Mutations in a minibinder against a Chloroflexota cupin

The target was the Cupin 2 conserved barrel domain-containing protein from Chloroflexota.

Target sequence: MPKIEYSTRLAYPPTDTRRIDPVESSPDNYKVLLENEHVRMLEMIVPAGGSDNKHSHPDETVYFITGGKTSIVDENGDTMEAELPGGATKWHPAWTHQVTNTGDTEIRAFIVDSKK

Starting minibinder sequence: SVKEAIKAFIEVLLNGNLSEETRKEMEEVLARQFKKQGLSFEDVSGMSPEEKKEYYKKLLKELD

Computed backbone of the complex, before any changes:
């Protein structure tokens, strides 16, 4: 197989056709607060009992304003449940997922998406 | 990096078009991040908009 110098520049899979911009797929849940050469910052809002649509992030850090209970389905169909308090900070490597707010309170967060 | 995220928060507070509610929430997140890093952060709740702007400009410069 040909040698590829791919891994040293990735924050996203650049050729993955499954890559889905959250602002495009879930405009009711994500909006851009700032974008520069280093990061894109989003505001996330998921109403109680609501859900977003399937979307992708690069390596991301999520700063929860309000927490809550979530059910998250990744692109492999694997489901995880999580409950996080307000003020939590969580890092995750790049992924594609869909989030459902299974609680009775609104979930709000700021998200910092890495550019590499 | 944590540093780039903190600078992004400050940049949004300086230049962003935020609702008053979102601005207050972002200031709370920023204060928590400074505390986690062992950095001092002044209580901005008593500052005028102009005082906040000058304070945030100072912080951004110090992070460079």
């Amino acid at each position: 197989m040909p040698k590829i110098e791919y891994s040293t520049r990735l924050a996203y899979p650049p050729t993955d056709t499954r890559r889905i911009d959250p602002v495009e797929s879930s405009p009711d849940n994500y909006k851009v607060l700032l974008e520069n050469e280093h990061v894109r910052m989003l505001e996330m809002i998921v109403p109680a009992g609501g859900s977003d649509n399937k979307h992708s992030h690069p390596d991301e850090t999520v700063y929860f304003i309000t927490g809550g209970k979530t059910s998250i389905v990744d692109e492999n169909g694997d489901t995880m449940e999580a409950e996080l308090p307000g003020g939590a900070t969580k890092w995750h490597p790049a992924w594609t997922h869909q989030v459902t707010n299974t609680g009775d309170t609104e979930i709000r967060a700021f998200i910092v998406d890495s550019k590499k | 990096s944590v540093k780039e995220a903190i600078k992004a928060f400050i940049e949004v507070l300086l230049n962003g078009n935020l609702s008053e509610e979102t601005r207050k929430e972002m200031e709370e997140v920023l204060a928590r991040q400074f505390k986690k890093q062992g950095l001092s952060f002044e209580d901005v709740s008593g500052m005028s908009p102009e005082e906040k702007k000058e304070y945030y400009k100072k912080l951004l410069k110090e992070l460079d």

Nothing was measured in an assay; all structures and effects on binding were computed predictions.

The first candidate carried E25→D/V29→I in the binder's second helix. E25 lay against target I65 and F110 and formed a salt bridge with R108, while V29 touched target Y63 and F110. Predicted binding was on par with that of the starting design, which was retained. Both new residues kept the old contacts, and binder E21 gained a salt bridge to target R108, to no net benefit.

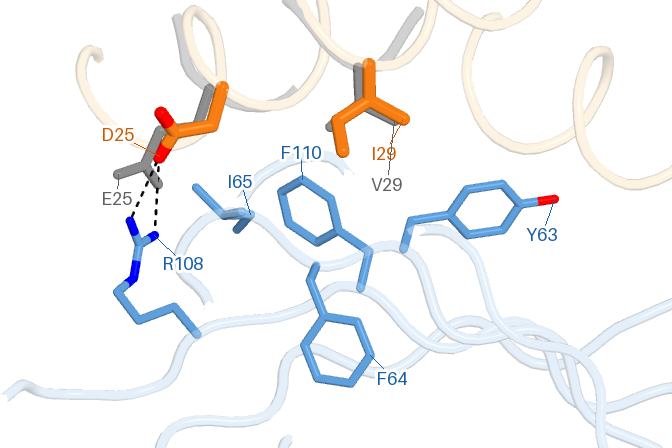
E25→D/V29→I beside target Y63, I65, R108 and F110, with old side chains in gray, new ones in orange and target residues in blue. Here and below, any dashes link polar atoms that lie close in one sampled model; some don't hold up in repeat predictions, and the text doesn't count them.

E25→T/M26→E replaced the same glutamate and a methionine that rested on target F110. So edited, the binder was expected to bind far less strongly, and it could not be placed reliably on the target. Removing the partner of target R108 and setting a charge against an aromatic ring were both plausible causes.

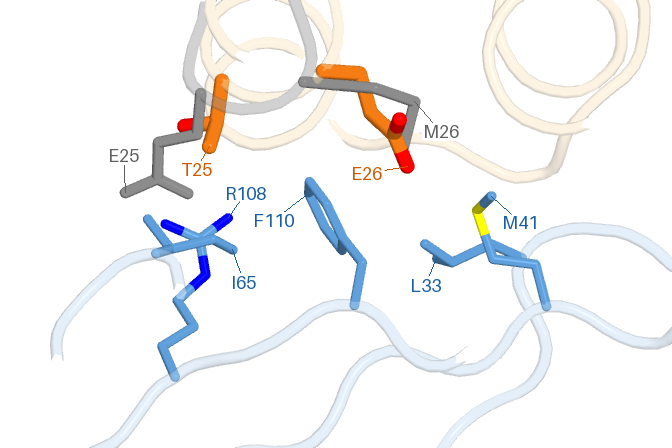
E25→T/M26→E with target L33, M41, I65, R108 and F110.

E11→V altered a first-helix residue that touched target L34 and hydrogen-bonded to N36. With this mutation, the complex was predicted to be far less stable, and no dependable binding geometry emerged. A valine side chain cannot make that hydrogen bond, which may have contributed.

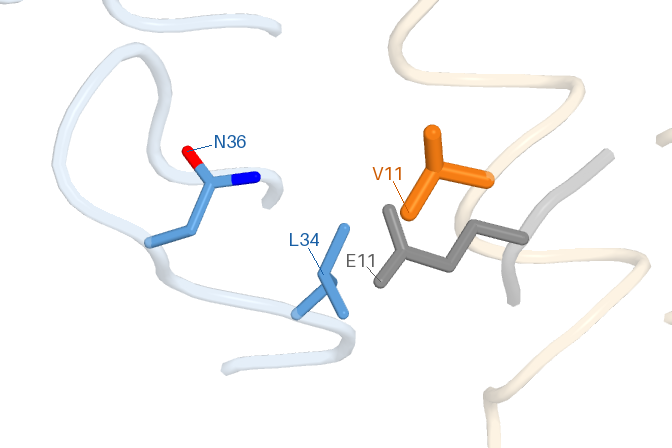
E11→V next to target L34 and N36.

E25→D was then tried alone, shortening the acid that met target I65, F110 and R108. Computed binding was better than that of the starting design, and this became the best design so far. D25 kept all three partners, binder E21 also paired with target R108, and binder T22 hydrogen-bonded to target E43. The shorter side chain may have let the helix settle more favorably. Comparison with the first candidate suggested that V29→I had cancelled this benefit.

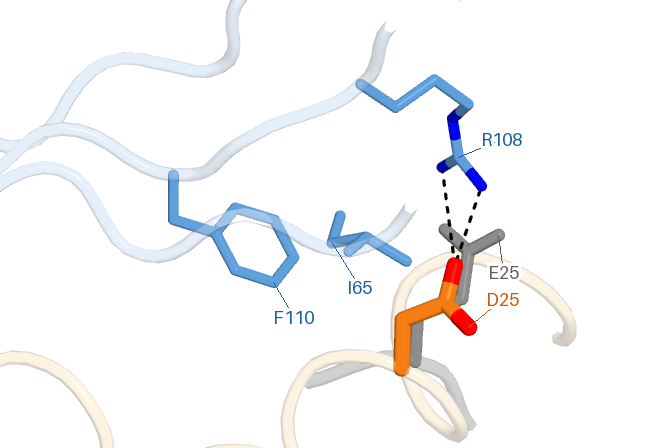
E25→D among target I65, R108 and F110.

On the D25 background, V12→L/R32→Y changed a valine touching target L33 and L34 and an arginine lying over target G87. This binder was predicted to hold the target far less strongly, and its position was uncertain. Leucine may have crowded a tight site, although the tyrosine could equally have been responsible.

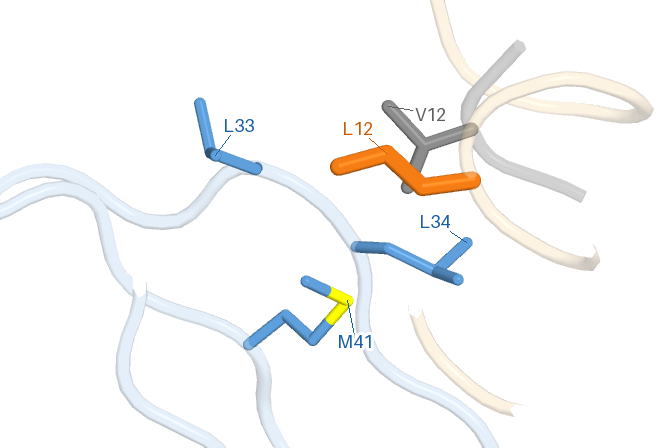
V12→L with target L33, L34 and M41.

E11→D/R32→Y paired the same replacement over target G87 with a shortening of the glutamate that had reached target L34 and N36. The modelled complex was far less stable than that of the best design so far and had no trustworthy arrangement. Aspartate might have fallen short of N36, but its effect could not be separated from that of the tyrosine.

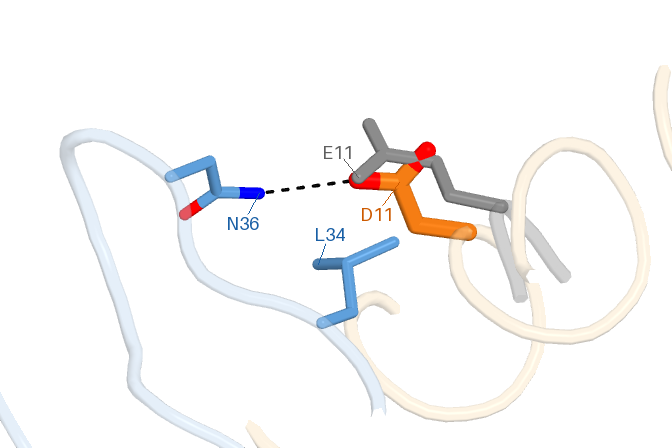
E11→D beside target L34 and N36.

E11→Q/M26→P neutralized that glutamate near target N36 and replaced the methionine on target F110. Predicted binding was far worse than that of the best design so far, again without a reliable placement. Proline within a helix removes a backbone hydrogen bond, making it a likely cause, though the glutamine may also have mattered.

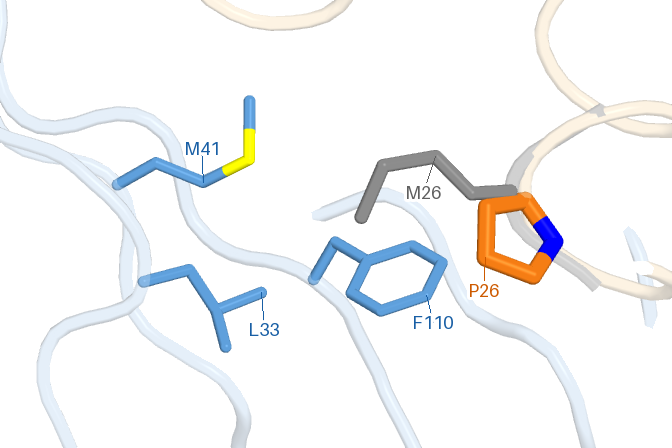
M26→P, laid onto the earlier design's pose, with target L33, M41 and F110.

V12→A/E21→R trimmed the valine on target L33 and L34 and reversed the charge of a residue paired with target R108. With these mutations the binder was expected to bind more strongly, and both joined D25 in the best design so far. A12 kept only the contact with L34. R21 formed a salt bridge with target E106 and lay along R108 despite their like charges. The new ion pair, the smaller residue at position 12, or both could have supplied the gain.

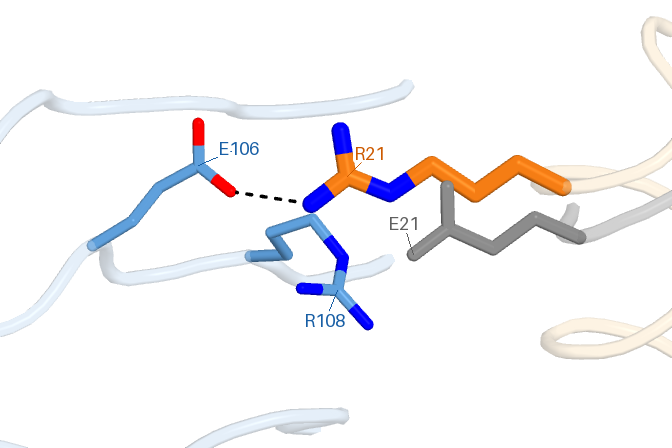
E21→R with target E106 and R108.

A5→P/F9→L changed an alanine touching target V112 and a phenylalanine touching target M41, Y63, F110 and V112. The resulting complex was predicted to be more stable, and both mutations were carried forward. P5 reached target T61 and Y63 as well as V112, while L9 kept M41 and Y63. Binder I6 gained a backbone hydrogen bond to target Y63, and binder A8 and A12 met target V112 and M41, respectively; binder E4 and E11 drew away from target H38 and L34. The first helix seemed to have reseated, with proline probably tolerated because it lay near the helix's beginning.

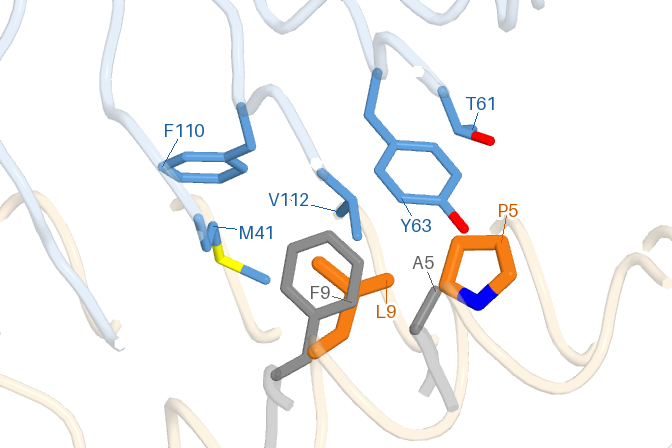
A5→P/F9→L against target M41, T61, Y63, F110 and V112.

P5→A reverted only the proline on target T61, Y63 and V112. Computed binding was worse than that of the best design so far, so proline stayed. Alanine touched the same residues, but the backbone hydrogen bond between binder I6 and target Y63 disappeared. This isolated a contribution from proline, which perhaps shaped the neighboring backbone for that bond.

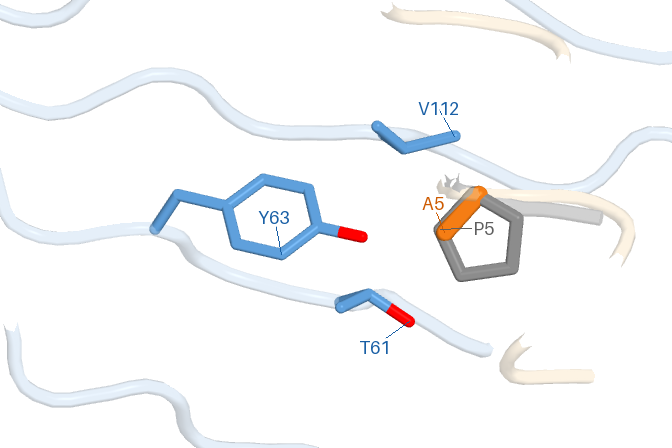
P5→A with target T61, Y63 and V112.

L18→E/Q33→H replaced a loop leucine resting on target L33 and a second-helix glutamine that touched target Y63 and hydrogen-bonded to T89. Thus changed, the binder was predicted to bind less strongly. E18 only grazed target L33, and H33 found no consistent partner. Some contacts appeared elsewhere, but binder A8, L9 and A12 lost those with target V112, Y63 and M41, respectively. Either mutation could have loosened the fit.

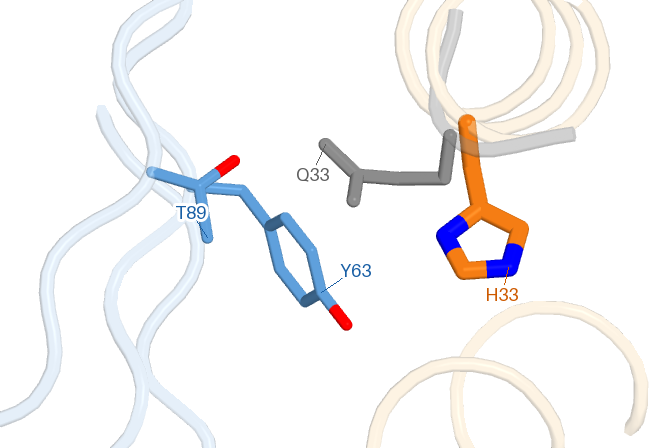
Q33→H near target Y63 and T89.

R21→F/R32→K altered two arginines, one engaging target E106 and R108 and the other covering target G87. The complex was computed to be about as stable as before, and the best design so far was unchanged. F21 lay against R108 without the salt bridge to E106, and K32 made no lasting contact. Neither arginine appeared essential; at position 21, relief of charge repulsion may have offset the lost ion pair.

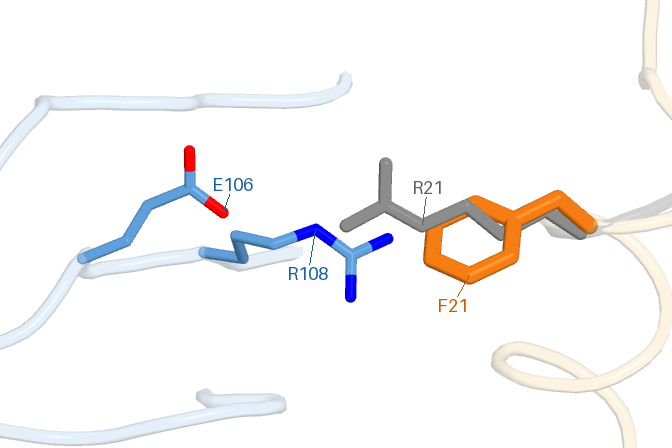
R21→F beside target E106 and R108.

A8→V/D25→T enlarged an alanine on target V112 and removed the acid that touched target I65 and F110 and paired with R108. Predicted binding was worse than that of the best design so far. V8 added contacts with target V39 and M41, but binder P5 lost target V112 and binder A12 lost target M41. T25 kept its packing and offered R108 a hydrogen bond in place of the salt bridge. Crowding at position 8 or the missing charge could have explained the decline.

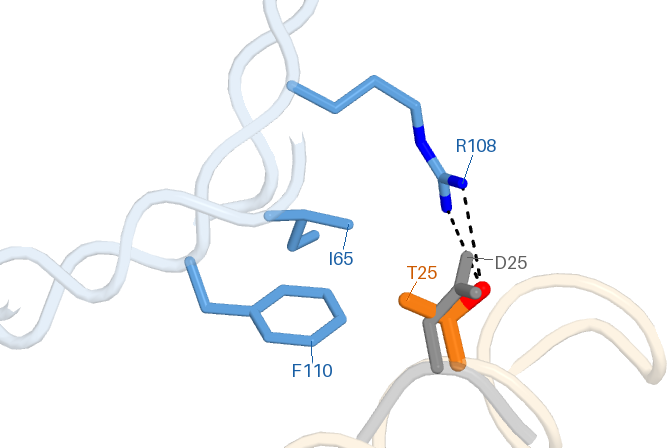
D25→T with target I65, R108 and F110.

P5→M/V29→I replaced the proline on target T61, Y63 and V112 and the valine on target Y63 and F110. This version was expected to bind far less strongly. Both residues kept those partners, and M5 added target V62, yet target Y63 lost its hydrogen bond with binder I6 and its contact with binder L9. That bond had now vanished with both replacements of proline, supporting a role for backbone shape, although I29 may have added to the cost.

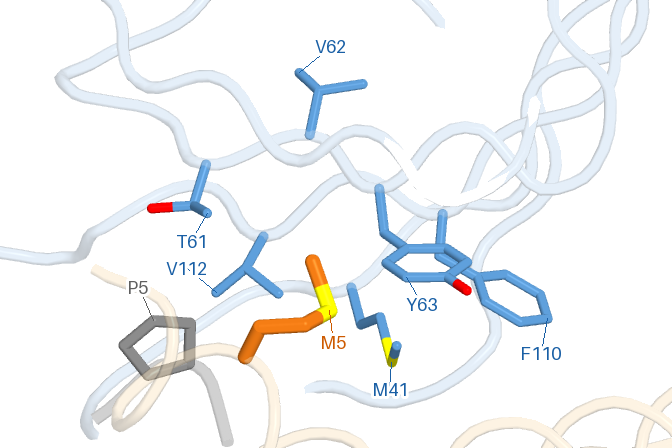
P5→M among target T61, V62, Y63 and V112.

M26→W/Q33→I changed the methionine lying on target M41 and F110 and the glutamine engaging target Y63 and T89. Given these mutations, the complex was predicted to be far less stable, and its geometry was unresolved. Tryptophan may have been too bulky, and isoleucine could not have kept the hydrogen bond to T89.

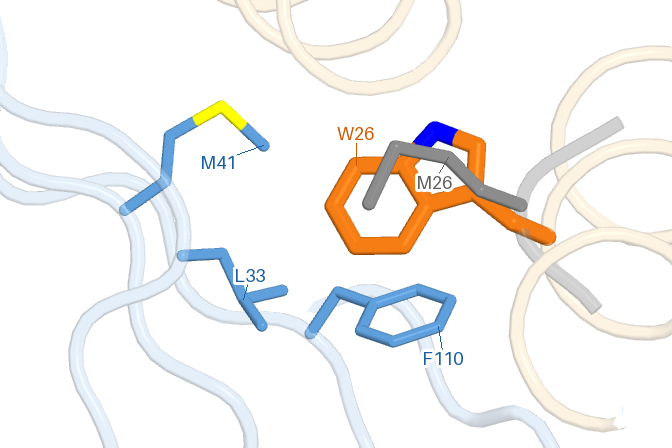
M26→W with target L33, M41 and F110.

E4→I/Q33→E replaced a glutamate touching target V39 and put a charge on the residue that met target Y63 and T89. Modelled binding was worse than that of the best design so far. I4 settled on target Y63 and V112, binder V2 reached target T89, K90 and W91, and E33 scarcely met Y63. Binder P5 and I6 lost their interactions with Y63, suggesting that the new packing competed with the old, though losing the glutamine's hydrogen bond may also have counted.

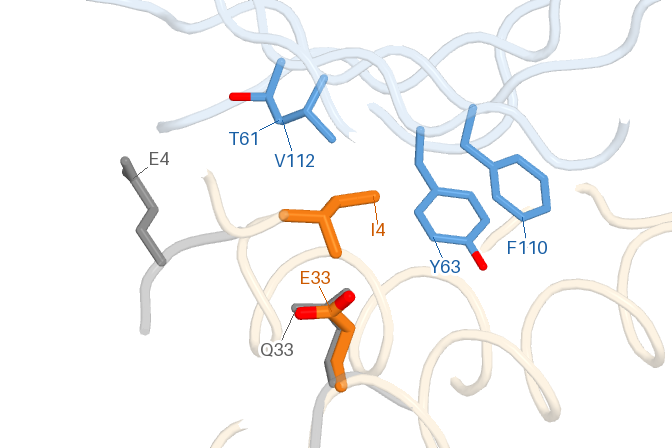
E4→I/Q33→E, with the old binder laid onto the new pose, beside target T61, Y63, F110 and V112.

L18→Y/V29→Y introduced rings in place of the leucine on target L33 and the valine on target Y63 and F110. The edited binder was predicted to bind far less strongly. Y18 still touched L33 and hydrogen-bonded to its backbone, and Y29 added target M41, but the binder shifted and its P5 lost target T61, Y63 and V112. The extra bulk probably displaced the first helix.

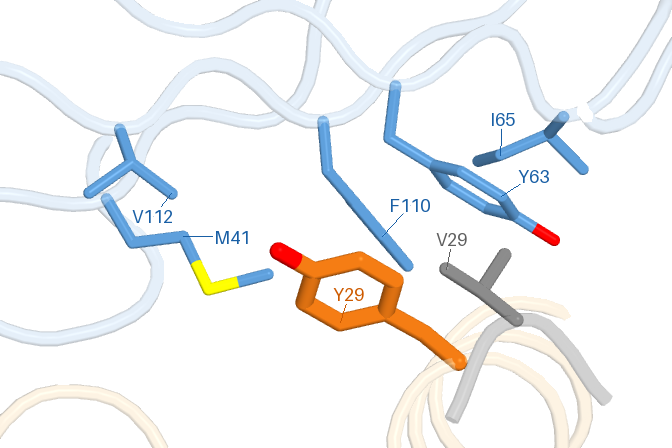
V29→Y with target M41, Y63, I65, F110 and V112.

The best design overall carried A5→P/F9→L/V12→A/E21→R/E25→D. It was predicted to bind far better than the starting design, through a confidently modelled interface.

Final sequence: SVKEPIKALIEALLNGNLSERTRKDMEEVLARQFKKQGLSFEDVSGMSPEEKKEYYKKLLKELD

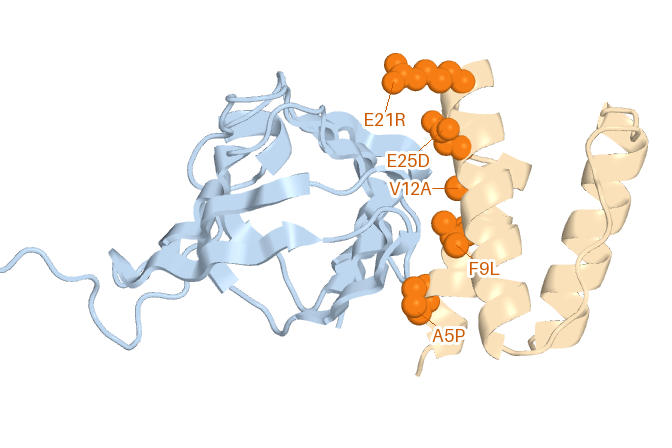
The whole final complex, with the target in pale blue, the binder in pale orange and side chains that differ from the start as orange spheres.

Taken together, the predictions favored two helices presenting modestly sized nonpolar side chains to the target's strands, around L33, L34, M41, Y63, F110 and V112. On the binder's first helix, the clearest preference was for proline at position 5, accompanied by the backbone hydrogen bond between I6 and target Y63. Binder A8, L9 and A12, L18 in the loop, and M26 and V29 on the second helix filled out the packing, although the evidence for these came from paired mutations. Among polar residues, the predictions favored a short acid at binder position 25 facing target R108, with binder T22 bonded to target E43 and binder Q33 to target T89. Binder positions 21 and 32 were more permissive, together accepting phenylalanine and lysine.

The predictions disfavored candidates that enlarged binder residues 8, 12, 26 or 29, put charge at 18 or 26, placed proline at 26 or tyrosine at 32, or replaced Q33. Every candidate replacing binder E11 also fared poorly, a sensitivity that the final contacts did not explain. Larger side chains often gained contacts while predicted binding fell, so preserving the seating of the first helix against target Y63 appeared to matter more than touching additional residues.